# Side-chain choices in a minibinder against an HxlR family regulator

The target is an HxlR family transcriptional regulator from Actinomycetes. The site in question combines a helical surface, rich in charged and polar side chains, with neighbouring strands and the proline-rich loop that joins them.

Target sequence: MVVRGDVYDRNCPTRVIANHATGQWGSLVLGKLLDDGGGTKRFSELRREVSGISEKMLAQTLQALERDGLVHREVHPVIPPRVDYSLTALGTHAAKQISELFGWIEENLPSFMAAQDEYDARRAEKV

The binder is a helical miniprotein of 83 residues, starting from this sequence: SAEEEEDQELEAEAIALVFMDQLEQAAALGSEELARAKIEEHTNETAQVLKEMTPVQKKEFKKSLREFGLGGYIALLEALAAQ

A model of the two together, with the target as the first chain:
């Protein structure tokens, strides 16, 4: 069925995919898999590079992204053995959009911090 | 190195998670015969991977299987790996 989805409909499959790709951990994992123009990363590399993620959460995140067709998983028969992850073509498109957003956020960090400081100052005055 | 051992442990846990996922997918098949065939296939493949693990990885892999409720597979996997 050729159907355009609606991410603003909580019952649409596009909502589920968006939650995975733009969620707390999925967005970071997709971003890291795009490092250096893409390629493969081991489970252990992703665990280290996505600061704060647990092994269980990383595994759950990768499984969801694989099910969505954004990530490819392969057990390599090398010595010692490892599990490698990479972006699919579809995943590369998603990761590029996410990386642009992260880049913009990073570039504007001083503006965001100033806004936070102003907000916190106003709340302190109302106490 | 400590970093190298930590990486080996994480990769062993990742392999155990792959095996668990494969068994869950096989169990979801509508045919008991097909599920048994897939479980056997994945068990044999995992035994070959176990054969190539370092001592650090083997220890963590078995620990992970126990944590996942798959401790019952350890003896079978080791026997297949020894072939």
């Amino acid at each position: 069925m050729v159907v355009r989805g609606d991410v603003y409909d909580r019952n649409c499959p596009t909502r589920v995919i968006a939650n995975h790709a733009t969620g707390q951990w999925g967005s970071l994992v997709l971003g890291k898999l795009l490092d250096d123009g893409g390629g493969t990363k081991r489970f252990s590399e992703l665990r280290r590079e996505v600061s704060g993620i647990s092994e269980k959460m990383l595994a759950q995140t990768l499984q969801a992204l694989e099910r969505d067709g954004l990530v490819h998983r392969e057990v390599h028969p090398v010595i010692p053995p490892r599990v490698d992850y990479s972006l699919t073509a579809l995943g590369t498109h998603a990761a590029k959009q996410i990386s642009e957003l992260f880049g913009w956020i990073e570039e504007n960090l001083p503006s965001f911090m100033a806004a936070q400081d102003e907000y916190d100052a106003r709340r302190a005055e109302k106490v | 190195s400590a970093e190298e051992e930590e990486d080996q442990e994480l990769e062993a846990e990742a392999i155990a998670l792959v095996f668990m996922d494969q068994l869950e997918q096989a169990a979801a098949l509508g045919s008991e015969e097909l599920a048994r065939a897939k479980i056997e296939e994945h068990t044999n493949e995992t035994a070959q991977v176990l054969k190539e693990m370092t001592p650090v990885q083997k220890k963590e892999f078995k620990k992970s299987l126990r944590e996942f409720g798959l401790g019952g597979y350890i003896a079978l996997l080791e026997a297949l790996a020894a072939q």

All structures and outcomes here are computed, not measured, with each effect taken from a comparison of predicted interfaces.

In the starting model, binder helix 1 runs across the target's helices and strands, while helix 2, helix 3 and the loop between them sit by the target's I79, P80 and P81. Each variant is made from the best design so far and compared with it. Substitutions are always in the binder.

## Helix 1 along the target's helices

The first variant combines E3→K and L17→K, and predicted binding is much weaker. Both positions lie on helix 1, where E3 only grazes the target's R48 and L17 rests against its A59. The variant has no reliable placement on the target, so its new contacts are unknown. Extra positive charge may be unwelcome near the target's R48 and K56, and a nonpolar contact may be lost as well, but the two substitutions cannot be separated. Neither is kept.

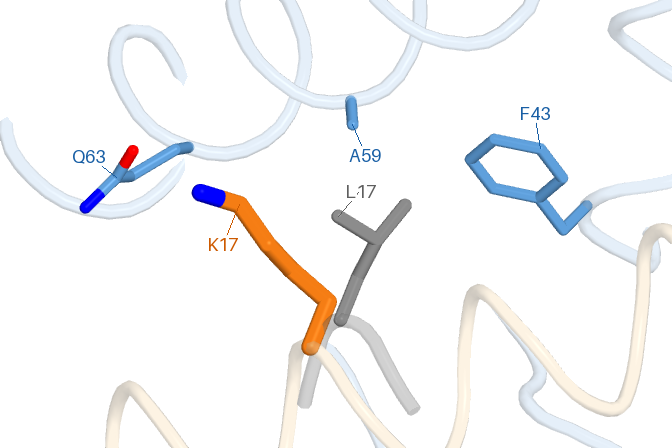
The binder's L17→K beside target F43, A59 and Q63, with the old side chain in gray, the new one in orange and target residues in blue. Here and below, any dashes link polar atoms that lie close in one sampled model; the text counts only contacts that most of the models share.

E11→S, also on helix 1, is predicted to be severely damaging. The glutamate hydrogen-bonds to the backbone of the target's F43, S44 and V83 and to the S44 side chain, and lies against R42 and R82. A carboxylate suits such a spot because it can accept hydrogen bonds from several directions while sitting near positive charge. Serine is probably too short to bridge these groups, and with it the model finds no dependable binding mode.

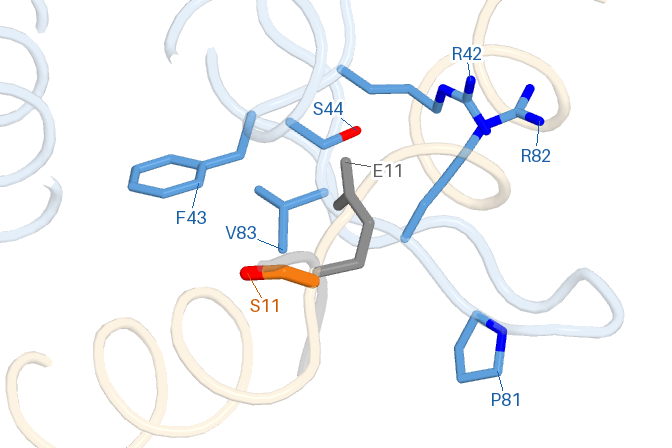
E11→S, laid onto the earlier design's pose, with target R42, F43, S44, R82 and V83.

## The target's proline-rich loop

With T54→S, in the binder loop after helix 2, predicted binding is reduced. T54 leans on the target's P80, whereas the serine variant cannot be placed with confidence. Serine keeps the hydroxyl but lacks the methyl group, so a small nonpolar contact with the proline ring may be what is missing. The starting design stays in place.

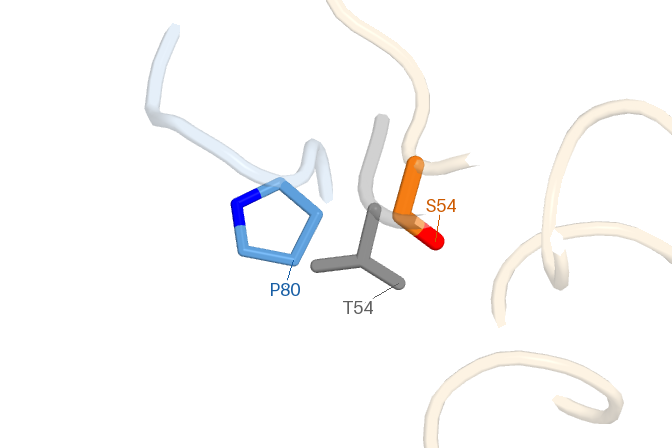
T54→S next to target P80.

E52→L, on helix 2, is predicted to boost binding. The glutamate touches only the target's I79, while leucine reaches P77, I79 and P81. These side chains offer hydrocarbon surface and nothing to pair with a charge, which likely explains why leucine suits them better. The substitution is carried forward in the new best design so far.

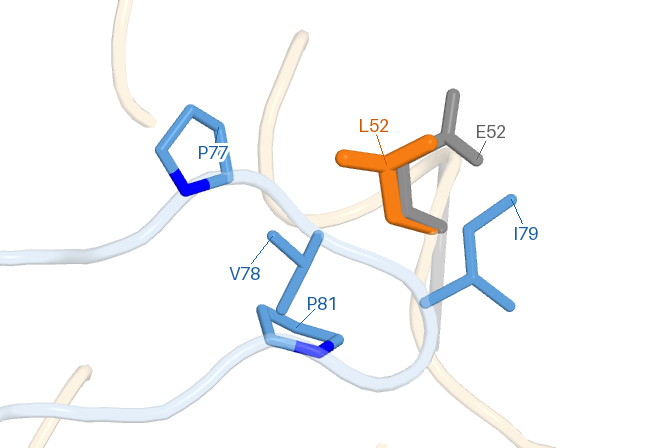
E52→L with target P77, V78, I79 and P81.

## Helix 1 and the start of helix 3

Predicted binding is far weaker after E11→N. The glutamate's hydrogen bonds to the target's F43, S44 and V83 are still present in the L52 design, but the asparagine variant yields no trustworthy complex. Asparagine can form hydrogen bonds, yet it is shorter and neutral, which suggests that polarity is not enough without glutamate's reach or charge.

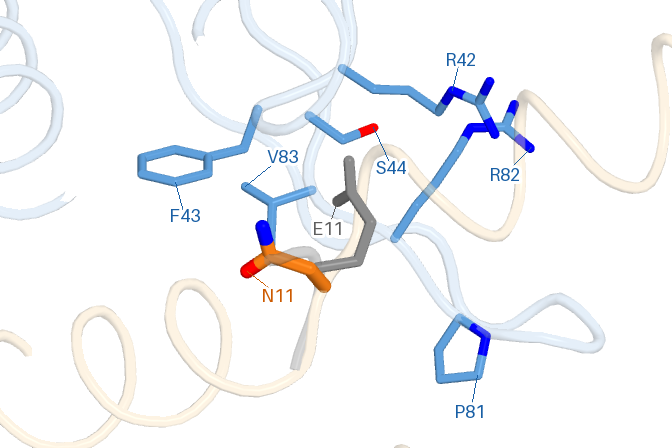
E11→N, superposed on the earlier design's pose, with target R42, F43, S44, R82 and V83.

Making L10→V and Q57→W together is expected to reduce affinity sharply. L10 on helix 1 nestles among the target's F43, S44, R47 and E55, and Q57 on helix 3 touches P81 and hydrogen-bonds to its backbone. The variant's own position is uncertain. Valine has less reach than leucine and is less comfortable in a helix, while tryptophan is bulky and may be unable to reproduce glutamine's hydrogen bond. Either change, or both, could be responsible.

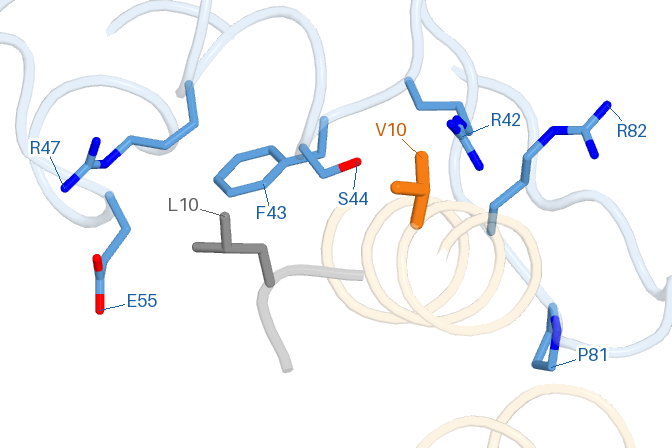
L10→V, laid onto the earlier design's pose, with target residues including F43, S44, R47 and E55.

Further along helix 1, E24→Y is predicted to diminish binding greatly. E24 makes only glancing contact with the target's Q63, yet the tyrosine variant fails to settle into a credible complex. The contacts do not explain so large an effect.

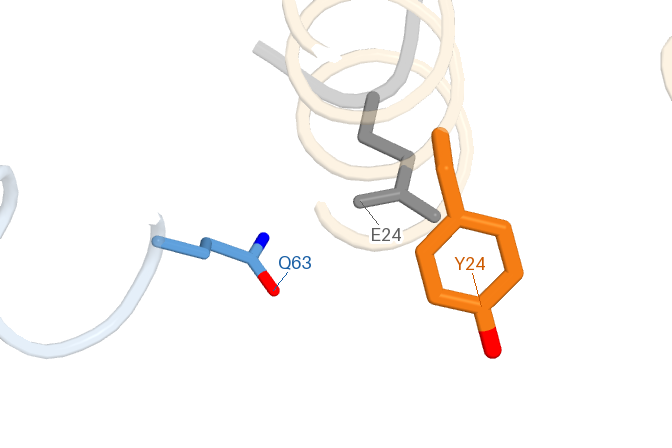
E24→Y, superposed on the earlier design's pose, near target Q63.

The next variant carries E11→Y and T54→Y, a pairing predicted to be highly damaging. By now T54 merely brushes the target's P80, while E11 retains its hydrogen bonds to F43, S44 and V83. No reliable arrangement emerges with the two tyrosines. An aromatic ring is unlikely to stand in for the carboxylate, in line with the serine and asparagine results at position 11, although position 54 may contribute too.

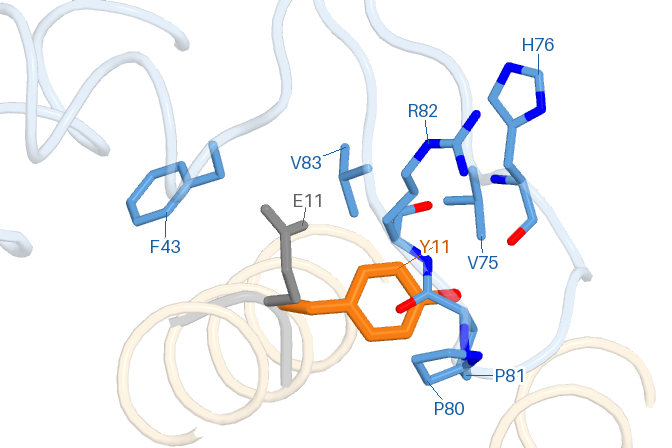
E11→Y, laid onto the earlier design's pose, with target residues including F43, V75, P81, R82 and V83.

E13→F makes predicted binding much stronger. On helix 1, E13 lies against the target's E55, which puts two negative charges close together. Phenylalanine keeps the contact with E55 and also meets the target's F43. The gain plausibly comes both from relieving repulsion and from adding aromatic contact, though their shares are unknown. The best design so far now carries F13 and L52.

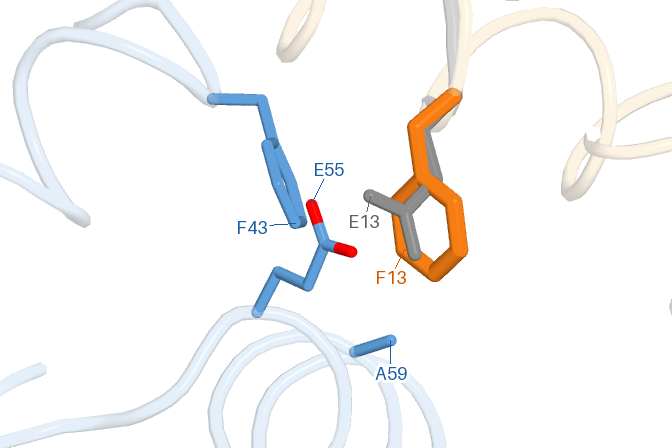
E13→F with target F43, E55 and A59.

## Helix 2

When E40→K and H42→Y are introduced together, predicted binding is essentially unchanged. Neither helix 2 position has a lasting contact with the target before or after, which is probably why even a charge reversal makes so little difference. The pair is not carried forward.

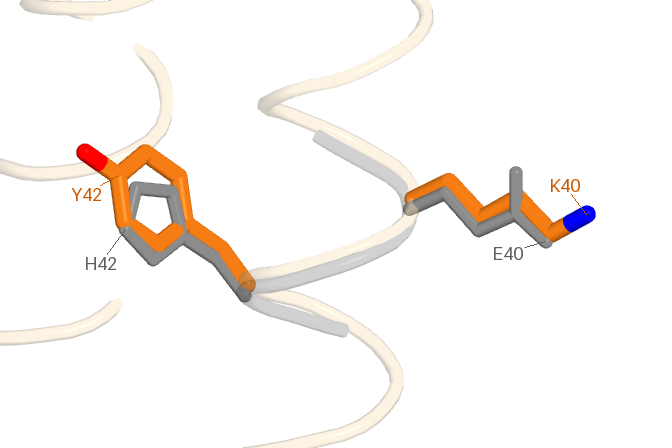
E40→K and H42→Y, with no target residue close enough to be drawn.

L52→V is expected to reduce affinity. In the best design so far, L52 spans the target's P77, V78, I79 and P81, but valine holds on to just I79 and P81. Taken with the original glutamate, this suggests that the position needs both nonpolar character and enough length to reach across the loop. Leucine stays.

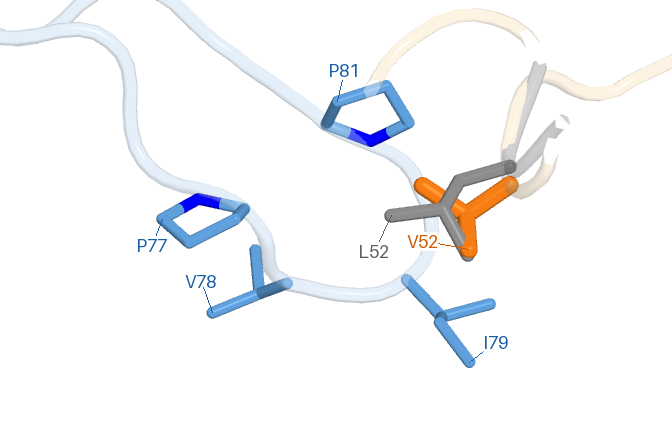
L52→V with target P77, V78, I79 and P81.

## The patch around the target's A59 and Q63

Back on helix 1, L17→F is predicted to be strongly damaging. Leucine touches only the target's A59, whereas phenylalanine extends to Q60 and Q63 as well, and the binder's F13 picks up the target's K56. Elsewhere, however, binder V18 loses the target's V83, and binder Q57 loses both its packing and its backbone hydrogen bond with P81. The larger ring may shift the binder toward the target's helix at the expense of its strand and loop.

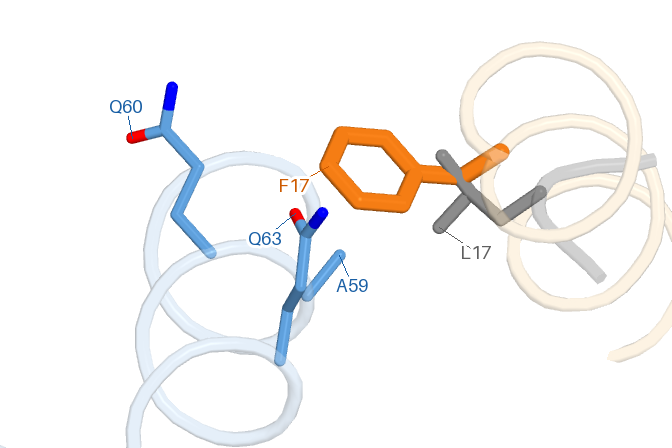
L17→F with target A59, Q60 and Q63.

Combining L17→F with E24→Q is expected to enhance affinity greatly. F17 again covers the target's A59, Q60 and Q63, and F13 again reaches K56, but this time the contacts of binder V18 and Q57 survive. Binder D21 now also rests against the target's Q63, and Q24 skims that residue, where E24 had no persistent contact in the preceding best design.

Only E24→Q separates this variant from the previous one, so it makes the difference when F17 is present, although its faint contact hardly explains why. Removing a negative charge on the side facing the target's E66 might help, but tyrosine also removes that charge and fares badly, so size or shape would have to matter too. Both substitutions are carried forward.

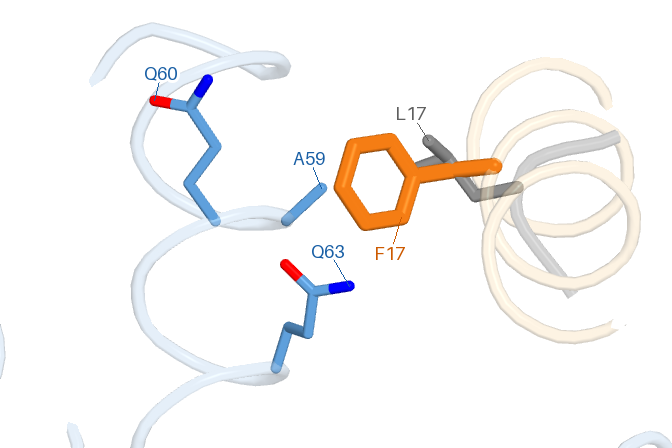
L17→F in the variant that also carries E24→Q, with target A59, Q60 and Q63.

F17→N is predicted to be tolerated, with little change either way. The ring's contacts with the target's A59, Q60 and Q63 give way to a marginal touch on A59. Aromatic packing here therefore seems dispensable once Q24 is present, a reminder that more contact need not mean stronger predicted binding. F17 is retained.

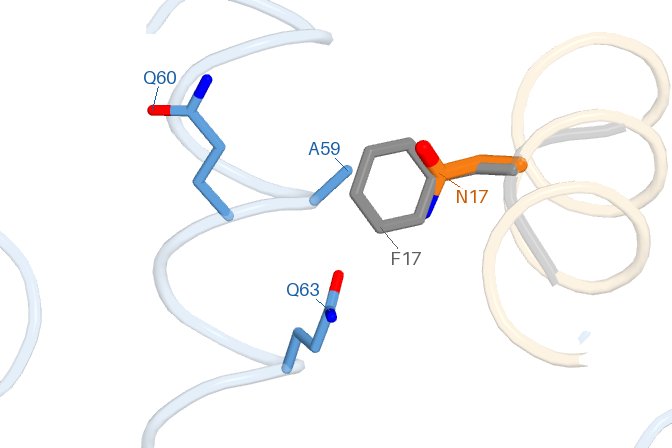
F17→N with target A59, Q60 and Q63.

## Around the target's P81 and F43

H42→Y together with V49→I, both on helix 2, leaves predicted binding about the same. Position 42 still has no stable contact with the target. V49 sits against the target's V75 and P81, and isoleucine keeps these while adding P77. There appears to be room for the extra carbon but no clear reward for it, and the best design so far stands.

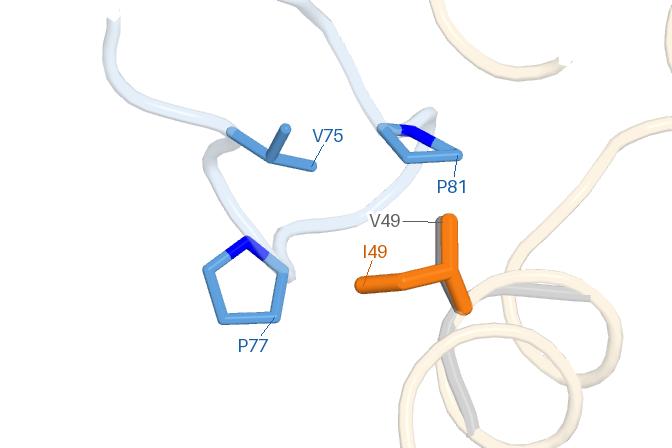
V49→I with target V75, P77 and P81.

The pair L10→D and V49→T is predicted to be roughly neutral. Aspartate keeps leucine's contacts with the target's F43, S44 and R47 and forms a salt bridge with R47, but trades packing against E55 for a nearby like charge. Threonine keeps the target's P81 and loses V75. Gains and losses may cancel, or each may simply be small. Neither substitution is adopted.

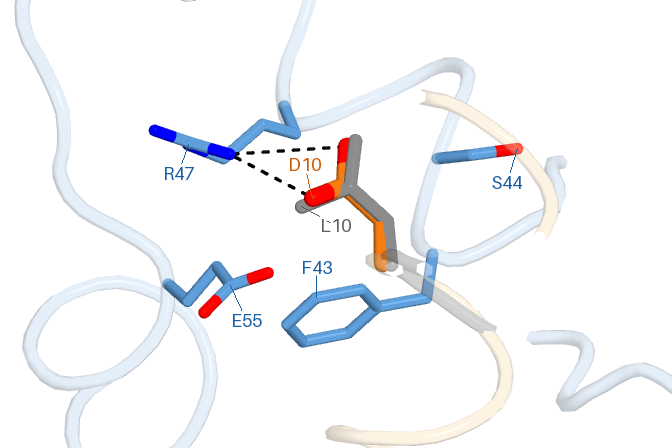
L10→D with target F43, S44, R47 and E55.

With F13→Y, predicted binding is effectively unchanged. Tyrosine lies against the target's F43, E55 and K56 just as phenylalanine does, which suggests that the ring does the work and the hydroxyl adds little. F13 remains.

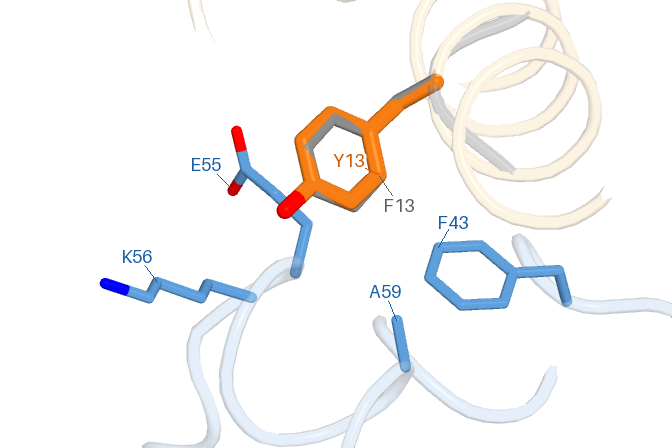
F13→Y with target F43, E55, K56 and A59.

L10→V combined with L52→P gives far weaker predicted binding. Beforehand, L10 contacts the target's F43, S44, R47 and E55, and L52 covers P77, V78, I79 and P81. Afterwards the binder has no well-defined position. Proline lacks leucine's reach and may distort the end of helix 2. Valine at position 10 has now appeared in two poor variants, but never alone, so its part remains unresolved.

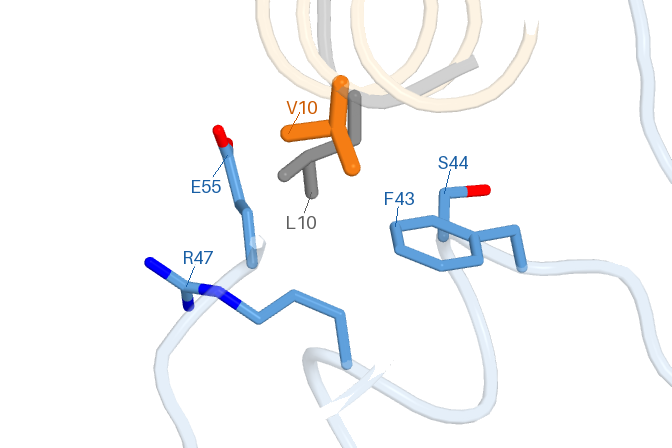
L10→V with target F43, S44, R47 and E55.

## The interface as a whole

The best design overall carries E13→F, L17→F, E24→Q and E52→L. Its predicted binding is much stronger than that of the starting design, and its interface is modelled with confidence.

Final sequence: SAEEEEDQELEAFAIAFVFMDQLQQAAALGSEELARAKIEEHTNETAQVLKLMTPVQKKEFKKSLREFGLGGYIALLEALAAQ

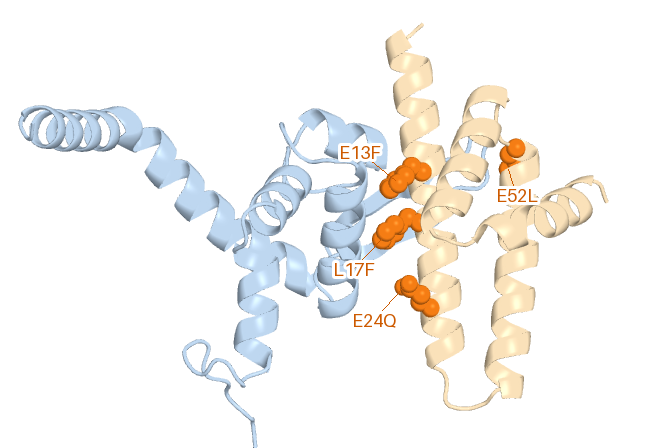
The whole final complex, with the target in pale blue, the binder in pale orange and the side chains that differ from the start as orange spheres.

The predictions favor a binder that places glutamate at position 11, where it hydrogen-bonds to the backbone of the target's F43, S44 and V83. They also favor an aromatic ring, phenylalanine or tyrosine, at position 13 against the target's F43, E55 and K56, and a nonpolar side chain with leucine's reach at position 52 across the proline-rich loop. Near the target's Q63, binder positions 17 and 24 are best chosen together: with glutamine at 24, either phenylalanine or asparagine serves at 17.

In the model, these positions are supported by salt bridges from binder D7 and D21 to the target's R48 and R73 respectively, by nonpolar contacts from binder A14, I15, V18 and M53, and by the hydrogen bond from binder Q57 to the target's P81 backbone, though none of these is varied alone. Positions 10 and 49 allow some latitude, accepting aspartate at 10 and isoleucine or threonine at 49 in the combinations tried.

The predictions argue against replacing E11, putting glutamate at 13 or 52, shortening L52 or T54, placing tyrosine at 24, and introducing F17 while E24 remains. Lysines at 3 and 17, valine at 10, proline at 52, tyrosine at 54 and tryptophan at 57 also deserve caution, although the evidence against them comes only from paired substitutions.